# Nanobody variants against a bacterial SCP-2 sterol transfer family protein

The target is an SCP-2 sterol transfer family protein from unclassified bacteria, possibly a single domain of it: MAVTCAEIFARMPEQFDAEVAGDWDAKVAYKIEGEGGGNWAMTVSNGSCSVAQGEVDDATATIITDCETWVGIAEGSVEPTTAFMTGKIRIEGNMADVMKAQKVIKRADA

The starting nanobody, numbered sequentially like the target rather than by an antibody scheme, is: QVQLVESGGGLVQAGGSLRLSCAASRRISEELFIAWFRQAPGKEREFVAKIFIALDATTYGDSVKGRFTISRDKGKNTVYLQMDSLKPEDTAVYYCAARNPQRTSDEPDEYDYWGQGTQVTVSS

Backbone model:
Amino acid sequence: MAVTCAEIFARMPEQFDAEVAGDWDAKVAYKIEGEGGGNWAMTVSNGSCSVAQGEVDDATATIITDCETWVGIAEGSVEPTTAFMTGKIRIEGNMADVMKAQKVIKRADA
Amino acid sequence: QVQLVESGGGLVQAGGSLRLSCAASRRISEELFIAWFRQAPGKEREFVAKIFIALDATTYGDSVKGRFTISRDKGKNTVYLQMDSLKPEDTAVYYCAARNPQRTSDEPDEYDYWGQGTQVTVSS
């Protein structure tokens, strides 16, 4: 069974690293285009992380990609900077929050 | 609004090197791509290289990969294109351009700000 984008997002709070997050508070939206896609938002507050499905209007940053790219990043087969530079990831809003979001979520070993 | 000015073009023999500069009229936002394009006579503008300022991340067109290097001065408003192992096929007007990261590609019409261009001529 291939890992789905929904499964990746459902597991994100379990992979959250509170020490890396420190006192960082943010809401980051994810728009996953195409087959298997959808909208999710990660909220980091007071050293805690939650992820909800749906659109939000109060995110400081939005990450736009497709499910194949997102699964590849989660599995370690796609390098995030390379995906960004080749247009497989687009970013709206606060770039610093996007960079921090990438650091606070530990990717599992394959 | 940023204004871009290219310099460093000229005539060089094949196998030689040139360094182009792209000076910005004001501080370059860290959330911009700065790119070099070129246009040979009778051809469309061709993507050469880009740098995303915040990350110092770079990408190159296939025809120049391994020969050209894009870079910038930290704390300054200047981006460079080091061109080594030049070939007559590199002869073109070279343009500096800038775009926001929300654009979807490196097609010329996705770039919002352009310089006037600098001529590079590589003789055989």

All structures and binding changes described here are computed predictions, not laboratory measurements.

## The CDR1 and CDR2 face

The first variant is F33Y+L55R. In the starting design, our baseline, binder Phe33 rests on target Phe84 and Met85, and binder Leu55 on target Phe84 and Met99. The pair is predicted to be severely damaging, and the model cannot place the nanobody with confidence. Both edits bring polar groups to a nonpolar surface, where they may lose water without finding a partner. Either could be responsible.

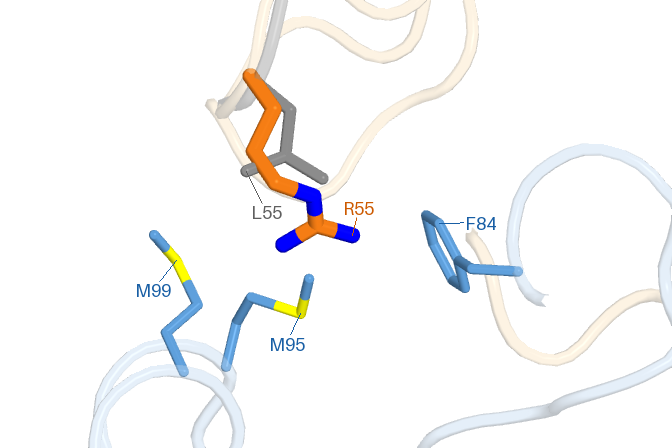
L55R is laid onto the earlier design's pose near target Phe84, Met95 and Met99, with the old side chain gray, the new one orange and target residues blue. In every panel, a dashed line is a polar contact in that particular model; the text counts only contacts that most of the models share.

F52L+Q102R changes binder Phe52, which spans target Phe84, Met85 and Met95, and binder Gln102, which lies against target Glu92. This variant ranks far lower and has no dependable pose. Arginine beside glutamate looks attractive on paper, but any benefit may be outweighed by losing the broad ring at position 52.

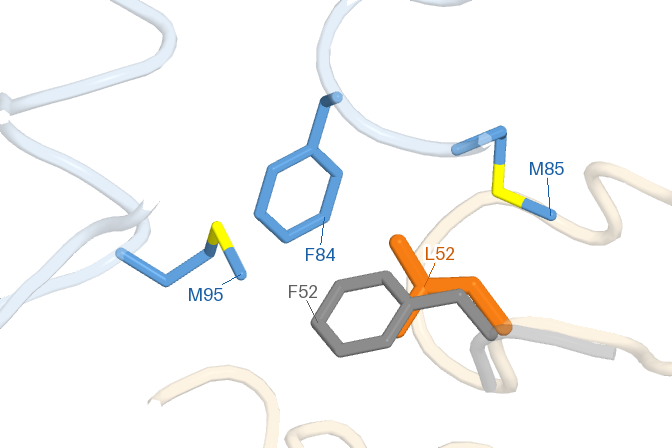
F52L is shown with target Phe84, Met85 and Met95.

In F52L+L55V, the same Phe52 edit accompanies a change to binder Leu55, the neighbor of target Phe84 and Met99. By the model, the result is much less likely to bind, and its placement is uncertain. Both replacements are hydrophobic but smaller, suggesting that a side chain here needs enough reach as well as the right chemistry.

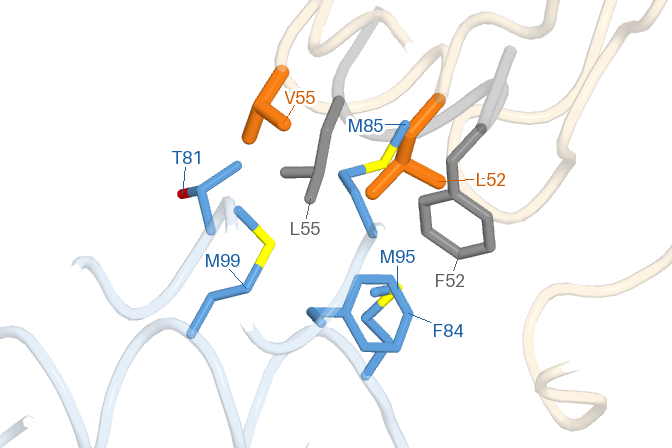
F52L+L55V is shown with target Thr81, Phe84, Met85, Met95 and Met99.

T58L replaces a binder threonine that only grazes target Met85. It ranks lower, and no reliable complex emerges. So faint a contact does not explain the loss.

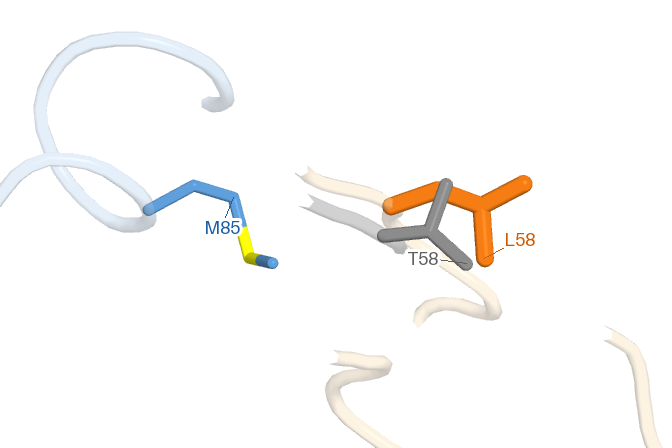
T58L is shown beside target Met85.

## CDR3 and the neighboring CDR2 contacts

A54M+T104G alters binder Ala54, which has no consistent target contact, and binder Thr104, which leans on target Arg90. The combination is predicted to be advantageous and becomes the baseline. Met54 reaches target Met95, while Gly104 just brushes target Gly87 and Arg90. Binder Pro101 and Gln102 also gain backbone-to-backbone hydrogen bonds with Ile91, in a target strand. Methionine may add nonpolar contact while glycine lets CDR3 settle against that strand, but their contributions cannot be separated.

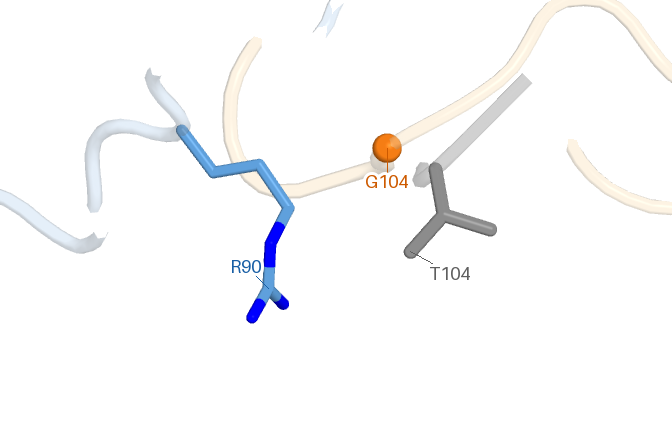
T104G is shown beside target Arg90.

Next comes P101R. Binder Pro101 touches target Phe84 and makes one of those backbone bonds to target Ile91. The variant falls far below the baseline, leaving the binding geometry unresolved. A plausible reason is that arginine carries a charge into hydrophobic surroundings.

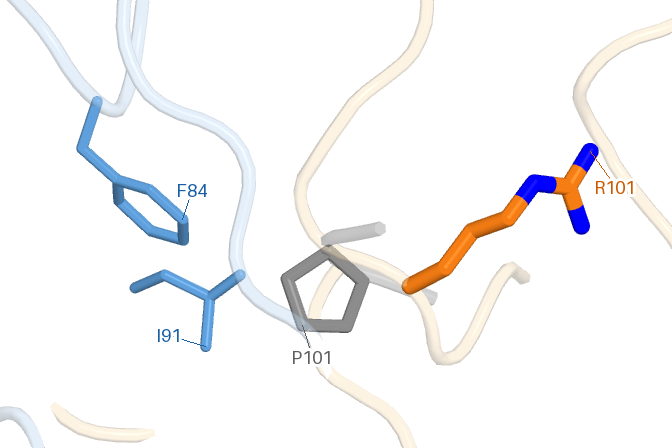
P101R is laid onto the earlier design's pose near target Phe84 and Ile91.

## Around target Phe84 and Met85

F52V+A57D edits binder Phe52, which covers target Phe84, Met85 and Met95, and binder Ala57, which sits against target Met85. The model treats this as highly damaging and finds no convincing pose. Valine would leave much of the ring's space empty, and aspartate would press a charge against methionine. Either might suffice.

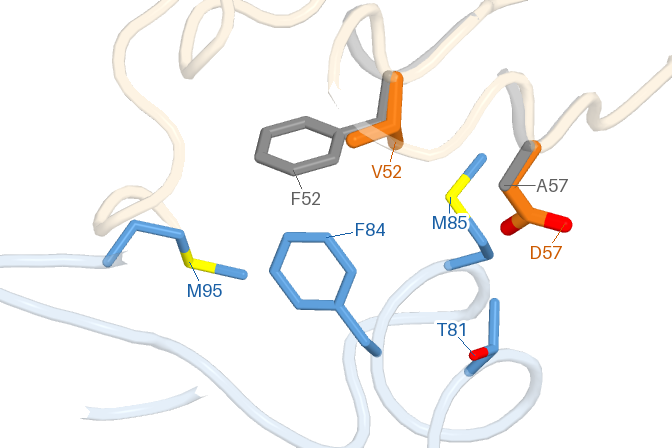
F52V+A57D is laid onto the earlier design's pose with target Thr81, Phe84, Met85 and Met95.

Binder Lys50 both lies along target Met85 and hydrogen-bonds to its backbone. With K50M, the nanobody is predicted to be far less likely to bind, and it loses its well-defined placement. This single edit is informative because methionine keeps a long, flexible chain but lacks the amino group. The lysine's hydrogen bond or charge therefore seems important, even beside a greasy patch.

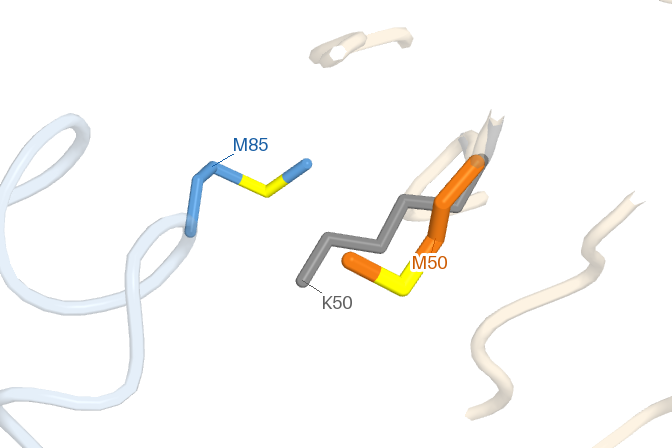
K50M is laid onto the earlier design's pose beside target Met85.

F52P+G104S replaces the binder's ring over target Phe84, Met85 and Met95, along with the glycine that skims target Gly87 and Arg90. The ranking drops steeply, with no trustworthy complex to inspect. Proline removes aromatic surface and restricts the backbone, so it is the natural suspect, although serine's effect is not isolated.

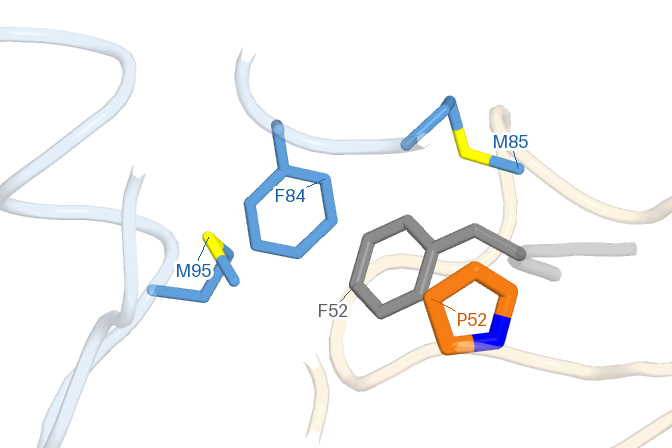
F52P is shown with target Phe84, Met85 and Met95.

F33G removes the binder side chain that meets target Phe84 and Met85 from CDR1. On its own, this edit is predicted to be very damaging, and the docking becomes uncertain. The ring probably supplies packing that its neighbors cannot replace, and glycine may also loosen the backbone.

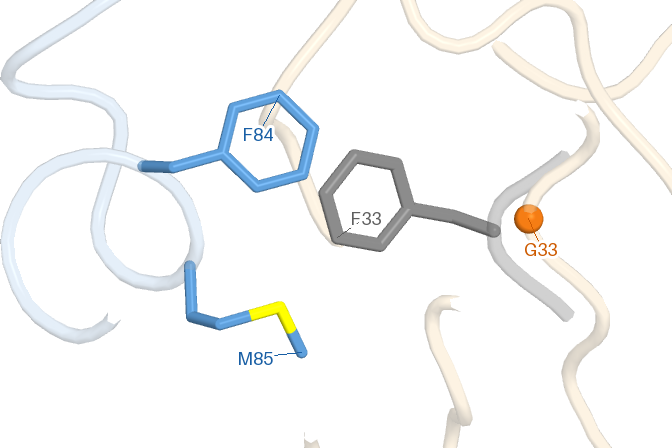
F33G is shown with target Phe84 and Met85.

## The rim of the interface

M54F+T58W puts aromatics at binder Met54, which touches target Met95, and binder Thr58, which is barely within reach of target Met85. The variant ranks higher, and both edits carry forward. Phe54 spreads across target Met95, Ala96 and Met99, whereas Trp58 still only grazes target Met85. Wider coverage of this nonpolar helical surface points toward Phe54, though neither edit is tried alone. The contacts do not explain why position 58 accommodates tryptophan here after faring poorly with leucine.

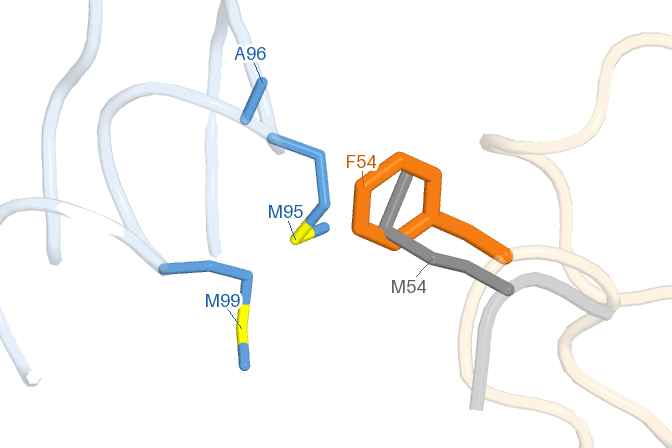
M54F is shown with target Met95, Ala96 and Met99.

T59R lengthens binder Thr59, another residue in marginal contact with target Met85. It is predicted to be tolerated, ranking about level with the baseline, which keeps its threonine. Arg59 lies against target Met85 and Thr86, and binder Glu31 gains a hydrogen bond to the backbone of target Met95. Extra contacts need not improve a design; perhaps the cost of confining a flexible, charged side chain offsets them.

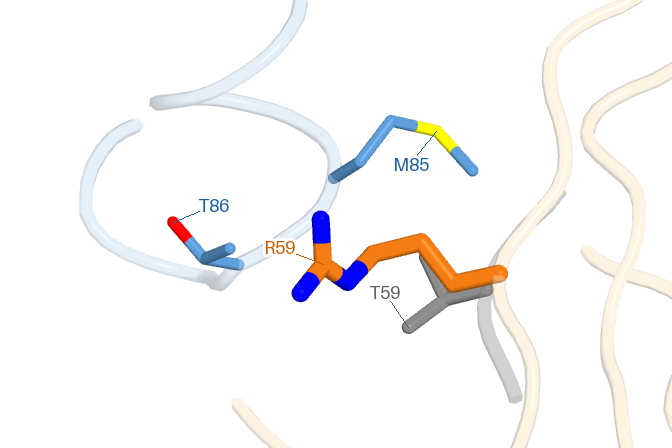
T59R is shown with target Met85 and Thr86.

E31Q+F33W changes two CDR1 residues of the binder: Glu31, next to target Met95, and Phe33, on target Phe84 and Met85. By the model, binding becomes much less likely, and no pose stands out. Tryptophan may be too large for the space that phenylalanine fills, but losing the glutamate's charge could also contribute.

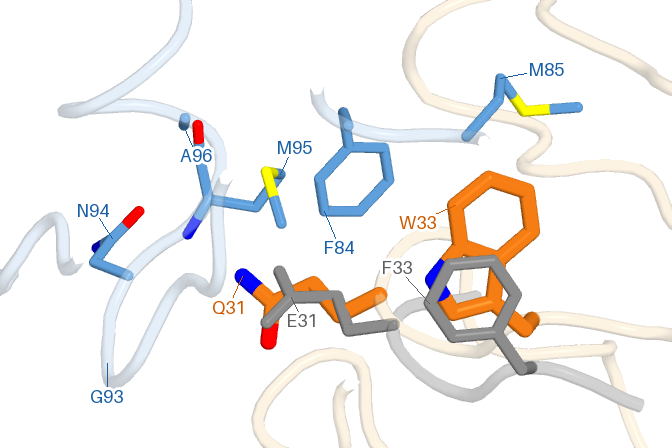
E31Q+F33W is shown with target Phe84, Met85, Gly93, Asn94, Met95 and Ala96.

G104Y adds a ring where binder Gly104 makes only glancing contact with target Gly87 and Arg90. This variant ranks lower. Tyr104 does lie against target Arg90, often a favorable pairing, but the loop may do better with glycine's small size and backbone freedom.

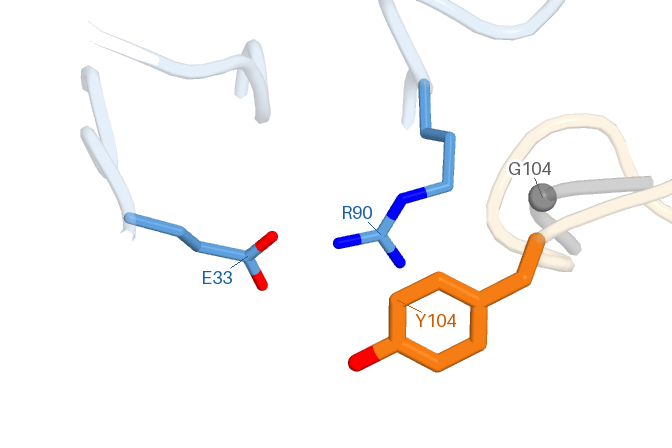
G104Y is shown with target Glu33 and Arg90.

## Around target Met95

With E31Y, tyrosine replaces the binder glutamate that touches target Met95. The edit is predicted to be damaging. Tyr31 keeps that contact, but binder Phe54 loses its own contact with target Met95. The two rings may compete for the same surface, so an edit has to be judged by what happens to its neighbors too.

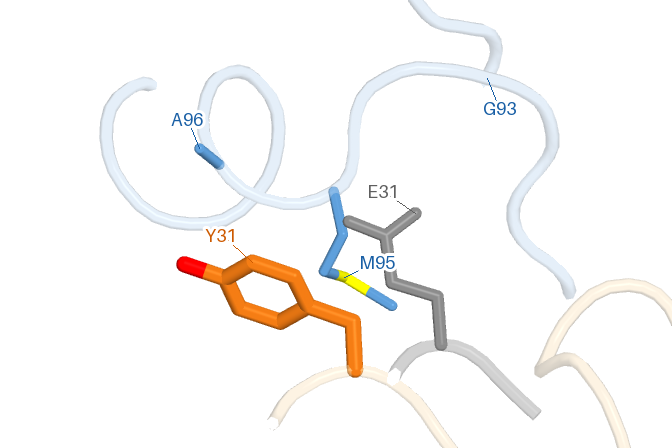
E31Y is shown with target Gly93, Met95 and Ala96.

P101F returns to binder Pro101, with its contact to target Phe84 and its backbone bond to target Ile91. The variant ranks higher and takes over as the baseline. Phe101 nestles against target Phe84, Ile91 and Met95, though its backbone bond is no longer seen. Binder Gln102 gains a hydrogen bond to the backbone of target Gly93, while binder Glu31 loses touch with target Met95. Taken with P101R, this suggests that the site has room for a large side chain, provided it is nonpolar.

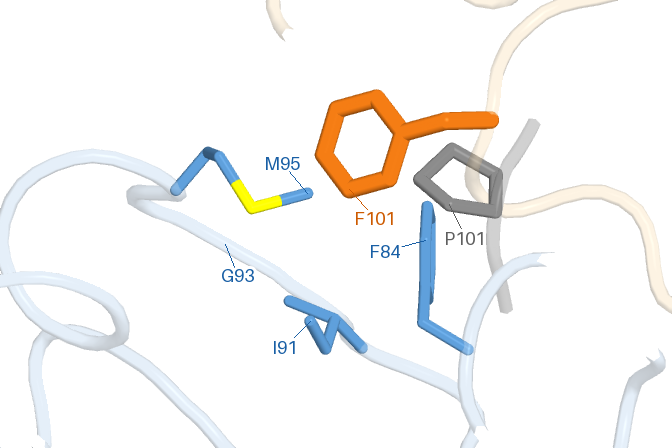
P101F is shown with target Phe84, Ile91, Gly93 and Met95.

## The flank and center of the Met85 patch

T59L edits binder Thr59, which in this baseline rests on target Met85. The change is predicted to be advantageous and is kept. Leu59 touches target Met85 and Thr86, just as arginine did. Leucine probably covers them at less cost, having no charge and fewer rotatable bonds.

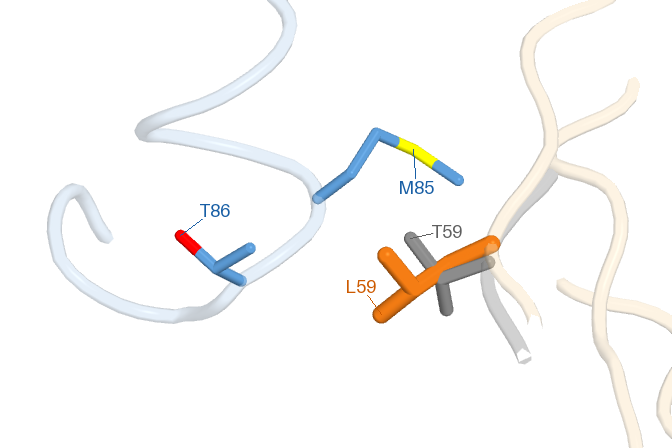
T59L is shown with target Met85 and Thr86.

F52W+G104D enlarges binder Phe52, still on target Phe84, Met85 and Met95, and puts an acid at binder Gly104, which now just brushes target Arg90. The pair ranks far lower and yields no credible pose. Tryptophan may crowd a closely fitted site, or aspartate may disturb CDR3 despite the arginine nearby.

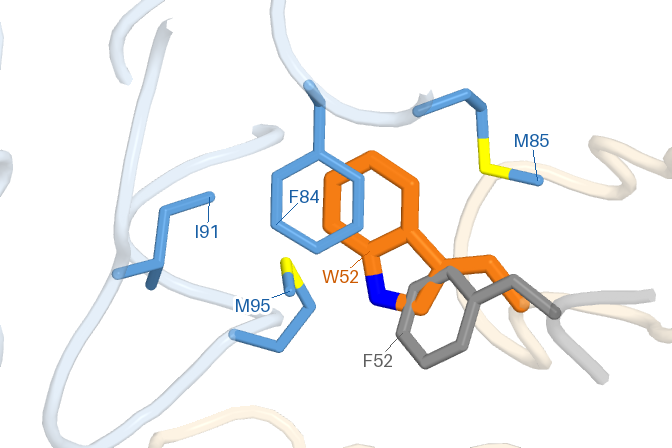
F52W is shown with target Phe84, Met85, Ile91 and Met95.

A57Y+L59K changes binder Ala57, against target Met85, and binder Leu59, against target Met85 and Thr86. The model rates it as much less likely to bind and cannot settle on an arrangement. Since position 59 tolerated arginine earlier, crowding by Tyr57 seems the stronger explanation, though lysine also gives up the leucine's packing.

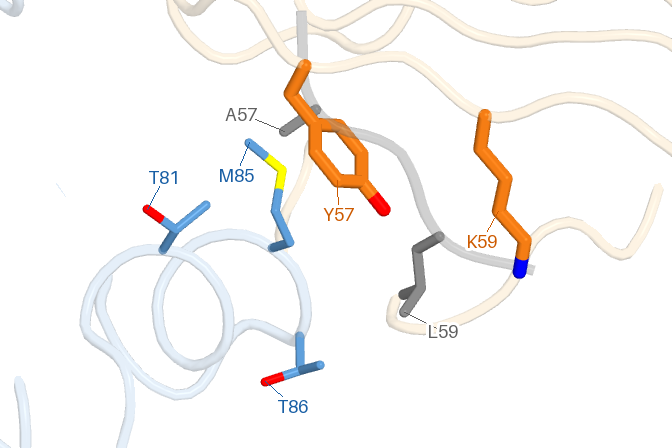
A57Y+L59K is shown with target Thr81, Met85 and Thr86.

## The whole interface

The best design carries A54F+T58W+T59L+P101F+T104G. It ranks far above the starting nanobody and has a confidently predicted interface.

Its sequence is: QVQLVESGGGLVQAGGSLRLSCAASRRISEELFIAWFRQAPGKEREFVAKIFIFLDAWLYGDSVKGRFTISRDKGKNTVYLQMDSLKPEDTAVYYCAARNFQRGSDEPDEYDYWGQGTQVTVSS

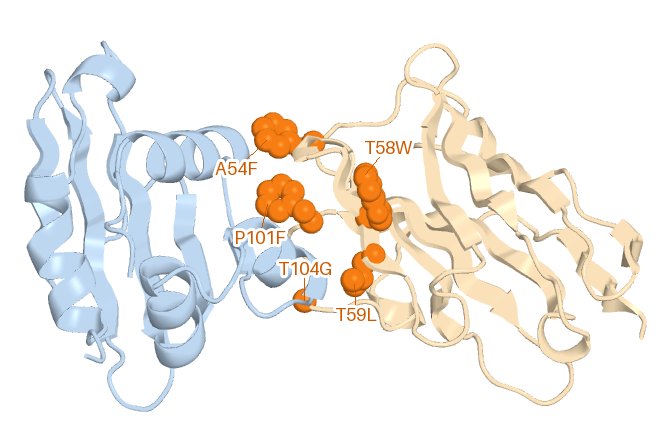
The final complex is shown with the target pale blue, the binder pale orange and the side chains that differ from the start as orange spheres.

The predictions favor a binder that covers the target's nonpolar patch of Phe84, Met85, Ile91, Met95, Ala96 and Met99 with well-fitted hydrophobic side chains. At the center, binder Phe33 and Phe52 sit on target Phe84 and Met85, with Phe52 also reaching target Met95. Every variant that replaces either ring ranks far lower, although only F33G does so as a single edit.

Around that center, the model favors extending the coverage. Binder Phe54 lies over target Met95, Ala96 and Met99, Phe101 over target Ile91 and Met95, and Leu59 over target Met85 and Thr86. Binder Leu55 meets target Met99, and the small Ala57 fits against target Met85. Binder Trp58 is retained without a clear role.

The polar contacts to preserve are with the target's backbone: binder Lys50 to target Met85 and, less directly tested, binder Gln102 to target Gly93. At binder position 104, the predictions prefer glycine to tyrosine.

They argue against removing the amino group of binder Lys50, placing arginine at binder position 101, or adding a ring at position 31 that may compete with Phe54. More tentatively, because these edits come in pairs, they discourage resizing the central phenylalanines, putting charges at binder positions 55 or 57, and adding bulk at 57.